# Shaping a minibinder against a pyrroline-5-carboxylate reductase domain protein

The target is an actinomycete protein containing a pyrroline-5-carboxylate reductase catalytic N-terminal domain.

Target sequence: MTTLGLIGSGYIGGTLARLAVDAGYDAVLSNSRGPETLRDLVDELGPRARAATPLEAAQAGDLVVVSVPLKAYTAVPPEPLAGKVVLDTNNYYPQRDGQIAELDSGATTSSELLQRHLPQARVVKVFNNIHYRHLRTLPRPAGAADRSALPIAGDDADAKAAATRFLDQIGYDAVDVGALADGRRYEPGTPAYGVIYSADPTDWEHEAPAGSEKVRQALAAADSAA

The starting binder has 79 residues: MDEDEREEEVENFFYDIFFTFDMLIMANDDDEGVDKFIKKLARAIVEIFGNDEAVKKRLEEVVEYYRKRLDKVKRRRRR

Predicted structure:
């Protein structure tokens, strides 16, 4: 049985736990406040879910999601993640995270900072470019004409294959963007960020499917604006 | 609500703000969508946080930051 470990159980992490449980995963959820604070969420998710510490979630996961605020990325424990696929869902928001000079200058990306902190993990950037409400409502069965795709970026081909399989299981296609550094092509403030999955960007209740071609078009538009 | 839960709720609220503004900047050339969203945020602050002055001040700073970014995008599109 495959286990999804979650370091961070806010909007994106909680939604991924729901989608994973619905797809037959066991889910081990954690946050910075302690497992007792996740009781209601675990009760909602059912018997495949349990709350734990971040260390325990990292140890238990076959795949591990990181969905903590970027400012907290150094608290993610490196040792239990050695050799594991880590799904980085995060974004850099200077108004939340403070100014990080390497990110402001474009010298690196947020996912590359995480990869540097987790040198033996295999980081894949994914889920950062979709509102959690749309992430919840857009899954479709394999082969559906209106199935949405999510971009993925990473330096390890087997890790991106694992991310692609996870996406497929929870109802999404994948668009392989390239190296982890290429994750900048779907960061906040790019054409591939959020708007492609939204019928109305001021109203999160209305999603719009975005298949692989729409995602590729948005990524191409990001390149032209650079 | 204890202090740690309140801080998480504040961060979640501002996550939605950041996400929406970044979408609006890429989707919109006019101010109407931005103004509609700001009004929605003002109502939500009162409903969720009451008259928390720190949260209100942070919202004002975030709104000003994003209005400047929108003005930059508009200027680049006109070039």
């Amino acid at each position: 049985m495959t286990t999804l470990g979650l370091i961070g159980s806010g909007y994106i992490g909680g939604t991924l736990a729901r989608l994973a449980v619905d797809a037959g995963y066991d889910a081990v959820l954690s946050n910075s406040r302690g497992p007792e604070t996740l009781r209601d969420l675990v009760d909602e998710l059912g018997p495949r879910a349990r709350a734990a510490t971040p260390l325990e979630a990292a140890q238990a996961g076959d795949l591990v999601v990181v969905s903590v605020p970027l400012k907290a990325y150094t608290a993610v424990p490196p040792e239990p993640l050695a050799g594991k696929v880590v799904l980085d869902t995060n974004n850099y928001y200077p108004q939340r995270d403070g100014q990080i000079a390497e990110l402001d200058s474009g010298a690196t990306t947020s996912s590359e900072l995480l990869q540097r902190h987790l040198p033996q993990a295999r980081v894949v950037k994914v889920f950062n470019n979709i509102h959690y409400r749309h992430l919840r409502t857009l899954p479709r069965p394999a082969g559906a004409a209106d199935r949405s795709a999510l971009p993925i970026a990473g330096d390890d081909a087997d890790a991106k294959a694992a991310a692609t399989r996870f996406l497929d299981q929870i109802g999404y296609d994948a668009v392989d963007v390239g190296a982890l550094a290429d994750g900048r092509r779907y960061e906040p403030g790019t054409p591939a960020y959020g708007v492609i999955y939204s019928a109305d960007p001021t109203d999160w209740e209305h999603e719009a499917p975005a298949g692989s071609e729409k995602v590729r078009q948005a990524l191409a538009a990001a390149d032209s604006a650079a | 609500m204890d202090e740690d839960e309140r801080e998480e709720e504040v961060e979640n609220f501002f996550y939605d703000i950041f996400f929406t503004f970044d979408m609006l900047i890429m989707a919109n050339d006019d101010d109407e969508g931005v103004d509609k969203f700001i009004k929605k945020l003002a109502r939500a602050i009162v409903e969720i946080f009451g008259n928390d002055e720190a949260v209100k001040k942070r919202l004002e700073e975030v709104v000003e930051y994003y209005r400047k970014r929108l003005d930059k995008v508009k200027r680049r599109r006109r070039r």

The target's site combines loops, including N128–H131 and much of P188–W204, with helical residues such as Y11, Q95 and R96. The binder meets it mainly through helix 1. All structures, and every verdict on binding, come from computation rather than measurement. Each variant is built on and compared with the working design, the best so far.

## E11D/F19W/Y65D

E11D/F19W/Y65D is predicted to bind more weakly. With no reliable pose, the cause is uncertain. Tryptophan may crowd the target's N129–H131, Y193 and G194, where phenylalanine sat, while aspartate at 65 removes a ring that lay against the target's Q95.

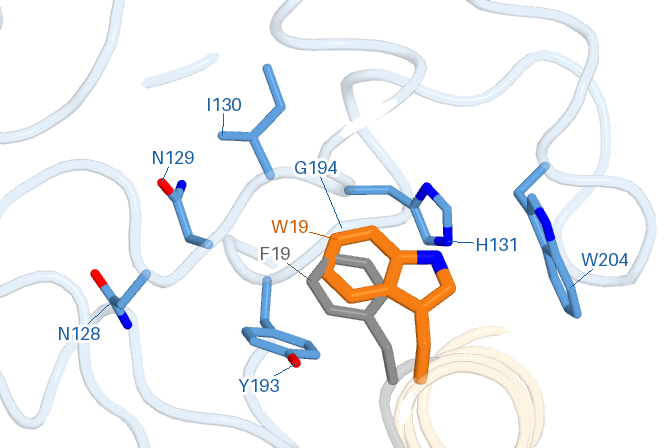
F19W near the target's N129–H131, Y193 and G194, with the old side chain gray, the new one orange and target residues blue. These views use one predicted model apiece and draw its polar contacts as dashes; the text follows the consensus of the predictions, so the two can differ.

## D16N/K40F

D16N/K40F comes out behind in the prediction. Asparagine keeps aspartate's contacts with the target's H131 and W204, but phenylalanine cannot make lysine's hydrogen bond to the target's T202 backbone. That loss, or the missing charge at 16, could be responsible.

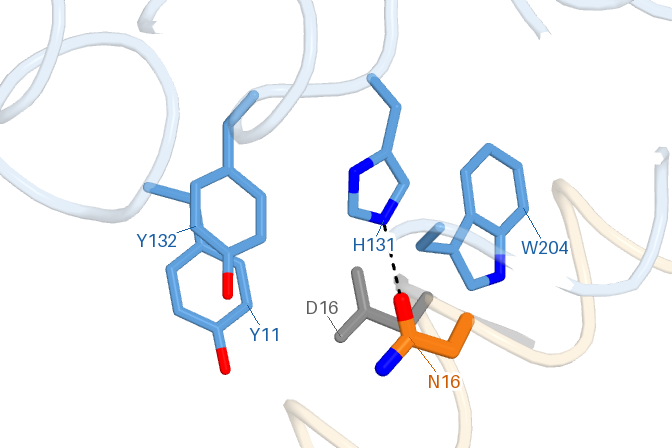
D16N beside the target's H131 and W204.

## Y15E/M23V/R58Y

Y15E/M23V/R58Y is a predicted gain and becomes the working design. In helix 1, valine retains methionine's contacts with the target's G194, V195 and P201 and adds Y193 and W204, suggesting that a compact, branched side chain fits well. In helix 3, the new tyrosine hydrogen-bonds to the target's Q95 backbone. Together they may outweigh the packing that position 15 gives up on the target's Y11 and Y93.

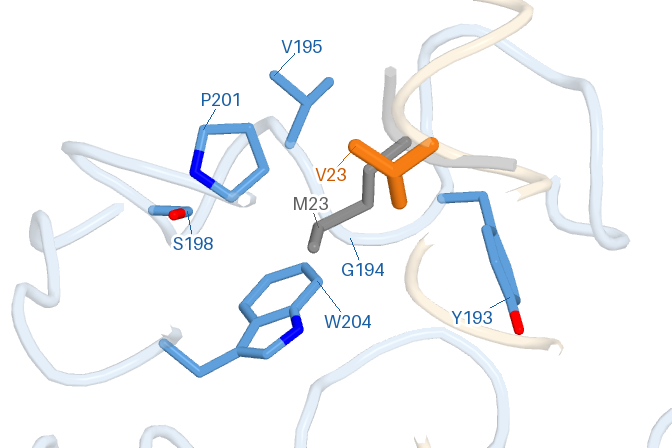
M23V among the target's Y193, G194, V195, P201 and W204.

## D16N/F19E

D16N/F19E is predicted to bind far more weakly. Of the broad patch covered by the binder's F19, glutamate keeps only the target's Y193, and position 16 loses its hydrogen bond to the target's H131. Putting a charge where a ring was enclosed is probably costly.

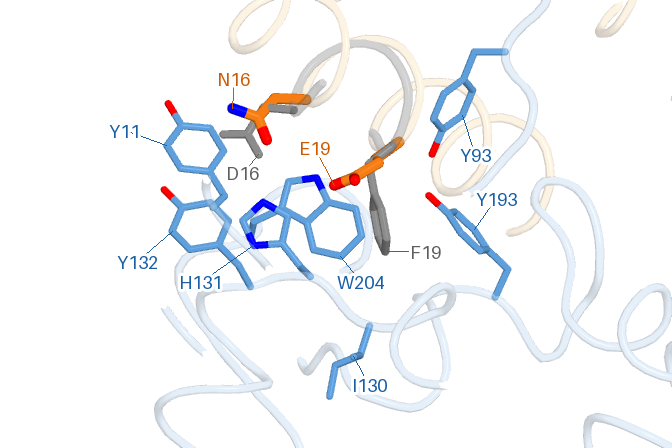
F19E and D16N near the target's H131, Y193 and W204.

## E11P/F37W/V62A

E11P/F37W/V62A brings a large predicted loss. No dependable pose emerges. Proline may disrupt helix 1, and alanine shortens a helix 3 side chain that rested on the target's Q95.

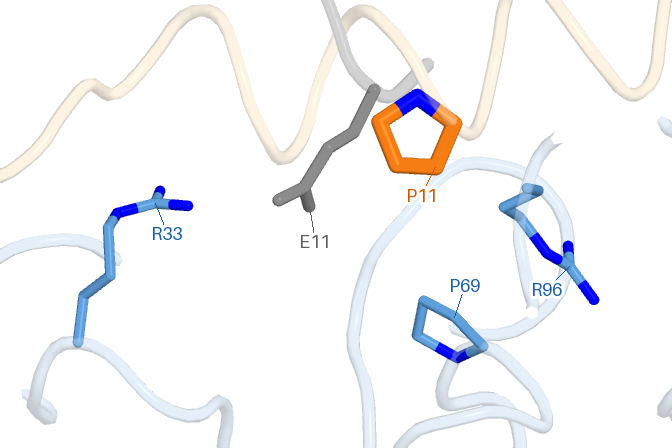
E11P near the target's R33, P69 and R96.

## F19S/V23Y

F19S/V23Y falls far behind in the prediction. Its placement is uncertain, but serine seems too small to replace the ring at 19, and tyrosine may overfill valine's space by the target's V195 and P201.

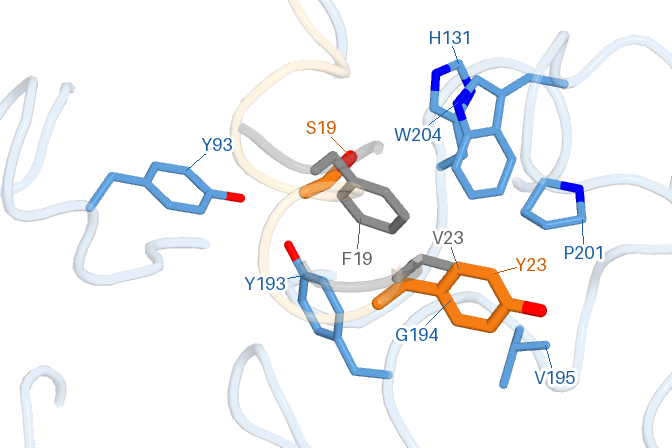
V23Y and F19S, laid onto the earlier design's pose, near the target's H131, Y193, P201 and W204.

## E8F/E11Y/K40Y

E8F/E11Y/K40Y is predicted to diminish binding sharply. There is no trustworthy pose, and the replaced residues made little contact, so the explanation is unclear. Removing two acids near the target's R33 and R96 may matter.

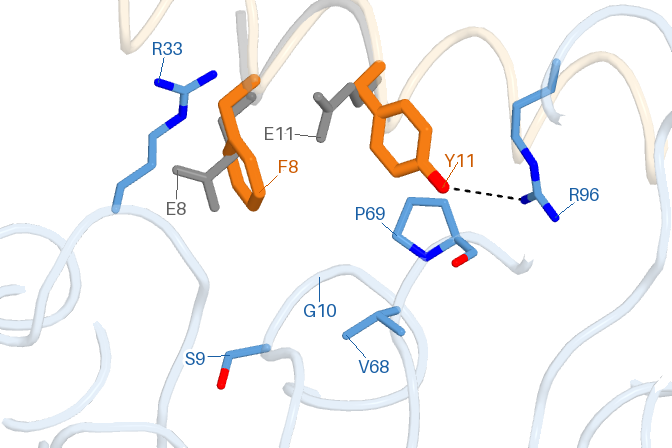
E11Y and E8F near the target's R33, P69 and R96.

## F18Y/D22N/L24W

F18Y/D22N/L24W is a large predicted loss. Positions 18 and 22 keep their partners, and tryptophan settles against the target's T202. The binder's Y58 loses its hydrogen bond to the target's Q95, but the contacts hardly explain so large a drop.

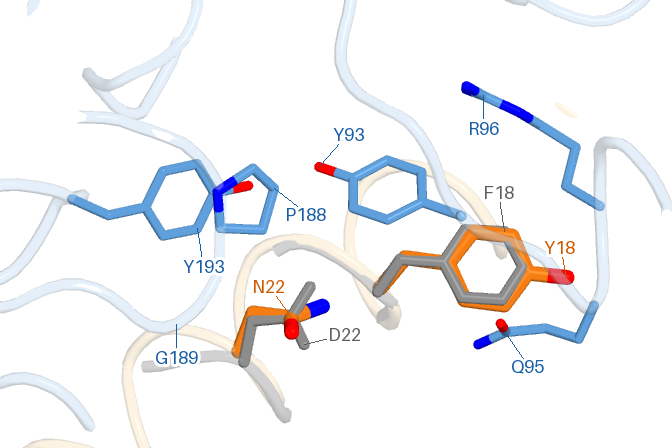
F18Y and D22N by the target's Y93, Q95, R96, P188 and Y193.

## F18M/D22H/M26E

F18M/D22H/M26E is predicted to bind more tightly and is carried forward. Flexible methionine preserves the packing on the target's Y93, Q95 and R96. Histidine adds the target's Y93 to aspartate's P188 and Y193, plausibly because a small ring suits these tyrosines. Glutamate at 26 stays on the target's T190 and P191 but leaves G189. No swap can be credited alone.

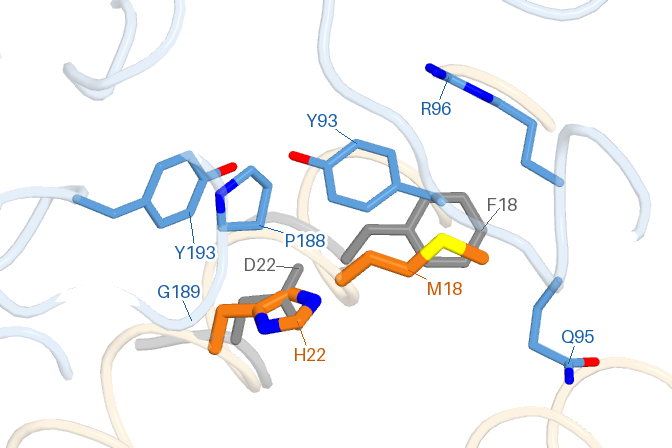
D22H and F18M against the target's Y93, Q95, R96, P188 and Y193.

## F19Y/H22Y

F19Y/H22Y is predicted to bind much more weakly. Tyrosine at 19 gains hydrogen bonds to the target's S198 and G194 backbone but loses N129, I130 and W204. Tyrosine at 22 adds the target's G189, while the binder's V23 loses the target's Y193 and W204. The new bonds apparently cannot repay the disturbed packing.

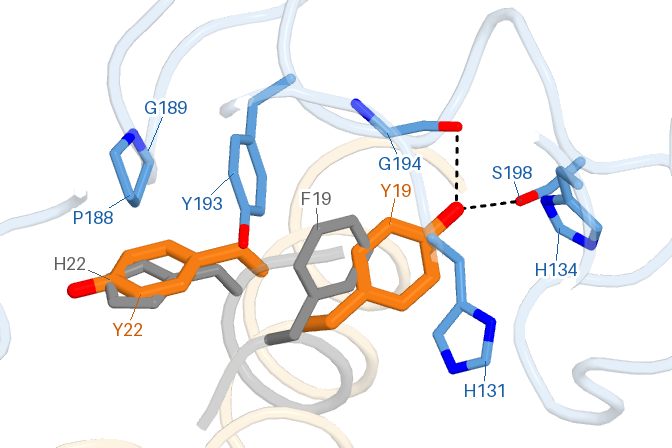
F19Y and H22Y near the target's H131, Y193, G194 and S198.

## R6I/T20L/G33D

R6I/T20L/G33D ends up far behind in the prediction. The model cannot place it with confidence. Only the threonine had a steady partner, the target's W204, and leucine lacks the hydroxyl to hydrogen-bond with it.

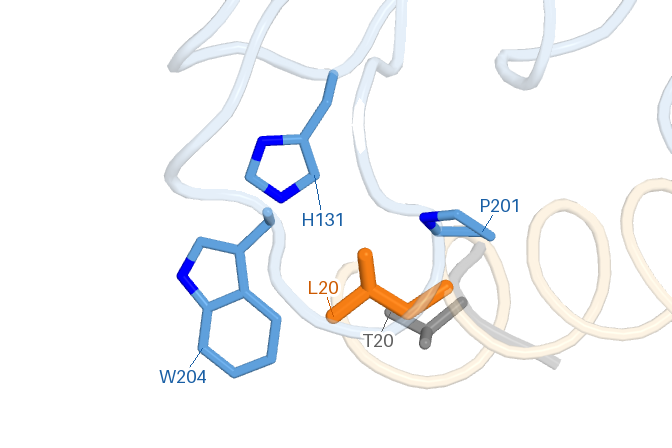
T20L near the target's H131, P201 and W204.

## D16S/V34F/A42R

D16S/V34F/A42R leaves predicted binding about unchanged, and the working design stays. Serine preserves the hydrogen bond to the target's H131, so a charge at 16 seems dispensable. The two helix 2 positions make no lasting target contact before or after.

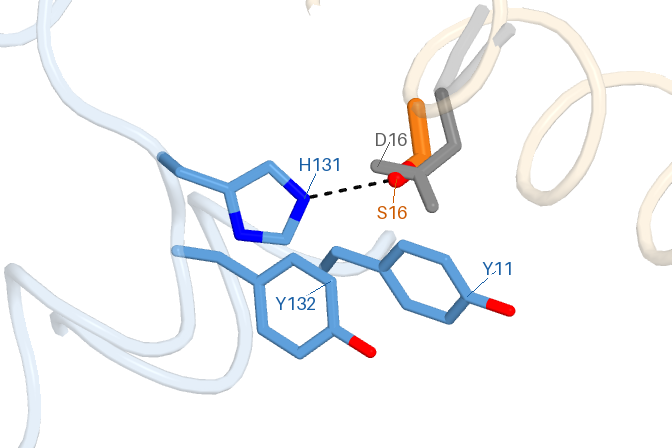
D16S beside the target's Y11, H131 and Y132.

## E11R/Y65F

E11R/Y65F is predicted to diminish binding. In the working design, the binder's E11 now forms a salt bridge with the target's K71; arginine trades it for packing on P69. Phenylalanine keeps the target's Q95 but loses P94. Either change could contribute.

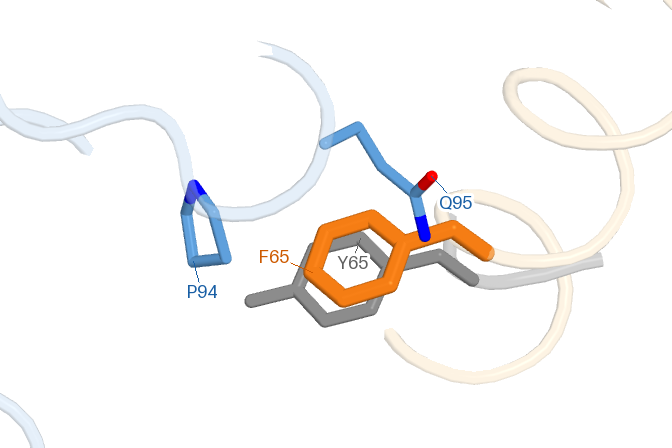
Y65F beside the target's P94 and Q95.

## E11K/E15L/D16N

E11K/E15L/D16N gives a steep predicted loss. Its pose is unresolved, but the swaps remove the acids that paired with the target's K71 and R96, the latter now a partner of the binder's E15. Lysine at 11 may add repulsion.

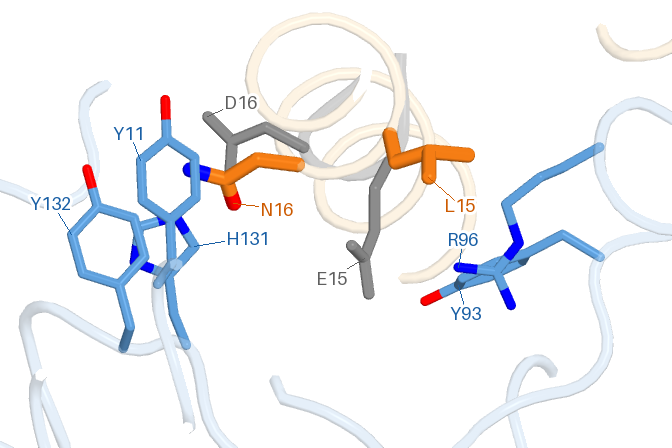
D16N and E15L, laid onto the earlier design's pose, near the target's R96 and H131.

## D16S/T20L/G33D

D16S/T20L/G33D comes out behind in the prediction. Serine still bonds to the target's H131, and the new aspartate touches T202. Leucine packs on the target's H131 and W204 but forfeits threonine's hydrogen bond, and the binder's F19 and V23 both lose that tryptophan. Its extra bulk may displace these neighbors.

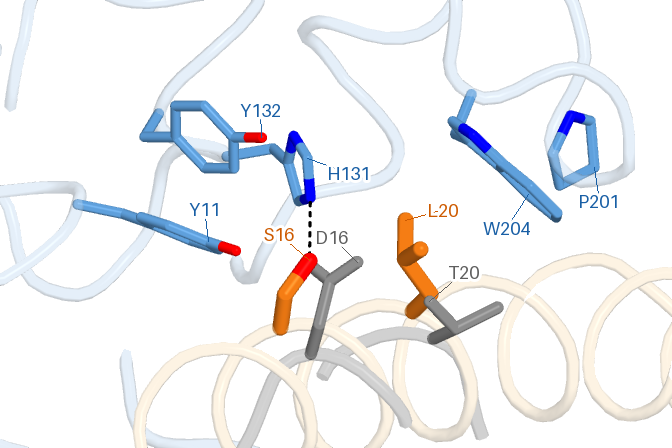
D16S and T20L near the target's Y11, H131 and W204.

## D29V/A42R

D29V/A42R is predicted to boost binding and becomes the working design. In the loop after helix 1, valine reaches the target's P201, which aspartate did not, and the binder's A27 joins it. Arginine remains off the interface. Nonpolar packing on the proline is the likelier explanation, though valine is never tried alone.

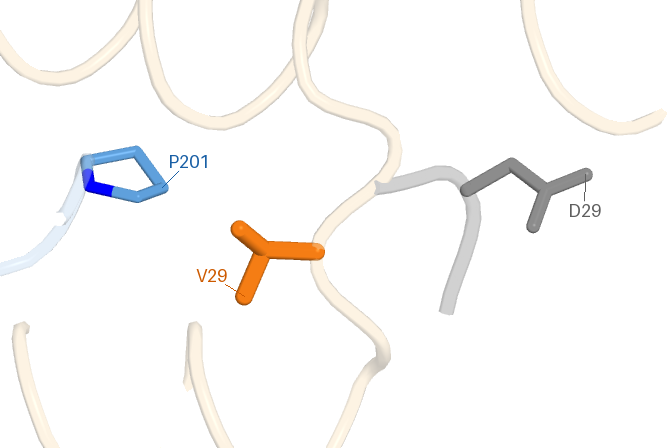
D29V beside the target's P201, with the old binder laid onto the new pose.

## G33D/I48L/L70Y

G33D/I48L/L70Y is predicted to bind far more weakly. None of these positions steadily touches the target, yet the binder's M18 loses the target's Q95 and R96, which the binder's F14 now contacts. Altered packing among the binder's helices may be shifting the interface.

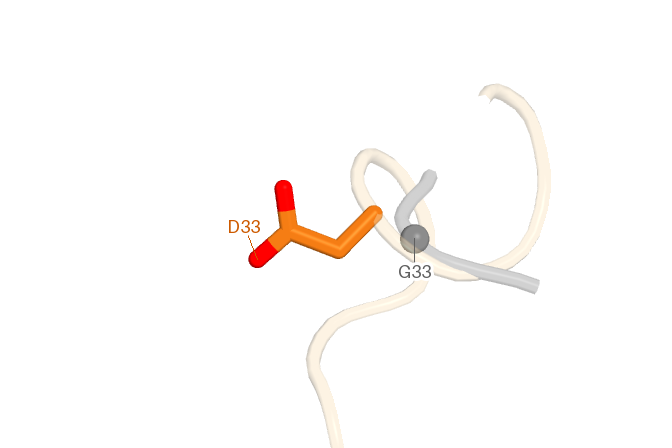
G33D, with no target residue close enough to be drawn.

## E15K/M18D/Y58M

E15K/M18D/Y58M is a large predicted loss. Lysine replaces the salt bridge to the target's R96 with a like charge, aspartate keeps only the target's Y93, and methionine loses tyrosine's hold on the target's Q95. The binder's E11 switches from the target's K71 to R96, evidently without compensating.

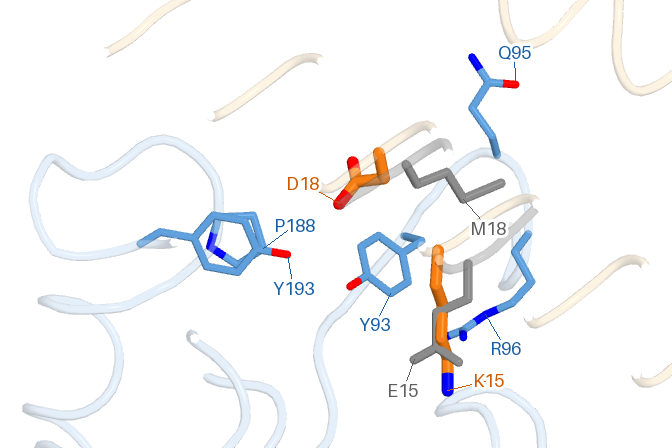
M18D and E15K near the target's Y93, Q95 and R96.

## What this target wants

The best design carries Y15E/M23V/R58Y, F18M/D22H/M26E and D29V/A42R. It is predicted to bind far more tightly than the start, with a confidently modelled interface.

Final sequence: MDEDEREEEVENFFEDIMFTFHVLIEANVDDEGVDKFIKKLRRAIVEIFGNDEAVKKYLEEVVEYYRKRLDKVKRRRRR

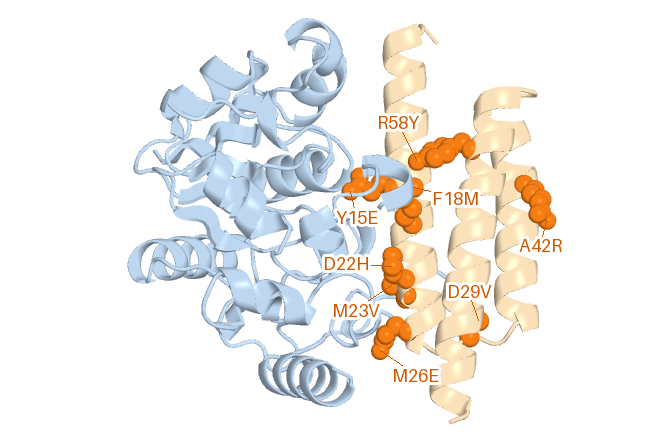
The final complex, with the target pale blue, the binder pale orange and side chains that differ from the start as orange spheres.

The predictions favor a closely fitted center on helix 1: phenylalanine at 19 against the target's N129–H131, Y193 and G194, and compact valine at 23 by V195, P201 and W204. Every variant replacing the binder's F19 falls behind, though always with other swaps. Methionine at 18 and histidine at 22 suit the surface around the target's Y93, and valine at 29 extends the nonpolar cover to P201.

Around this center, they favor acids at binder positions 8, 11 and 15, facing the target's R33, K71 and R96. Small hydrogen-bonding residues fit at 16 (aspartate or serine) for the target's H131 and at 20 (threonine) for its W204. Tyrosines at 58 and 65 hold the target's Q95.

They argue against positive charge at 11 or 15, acids at 18 or 19, extra bulk at 19, 20 or 23, and proline within helix 1. Asparagine at 16 and aspartate at 33 appear only in predicted losses, although neither is tested alone.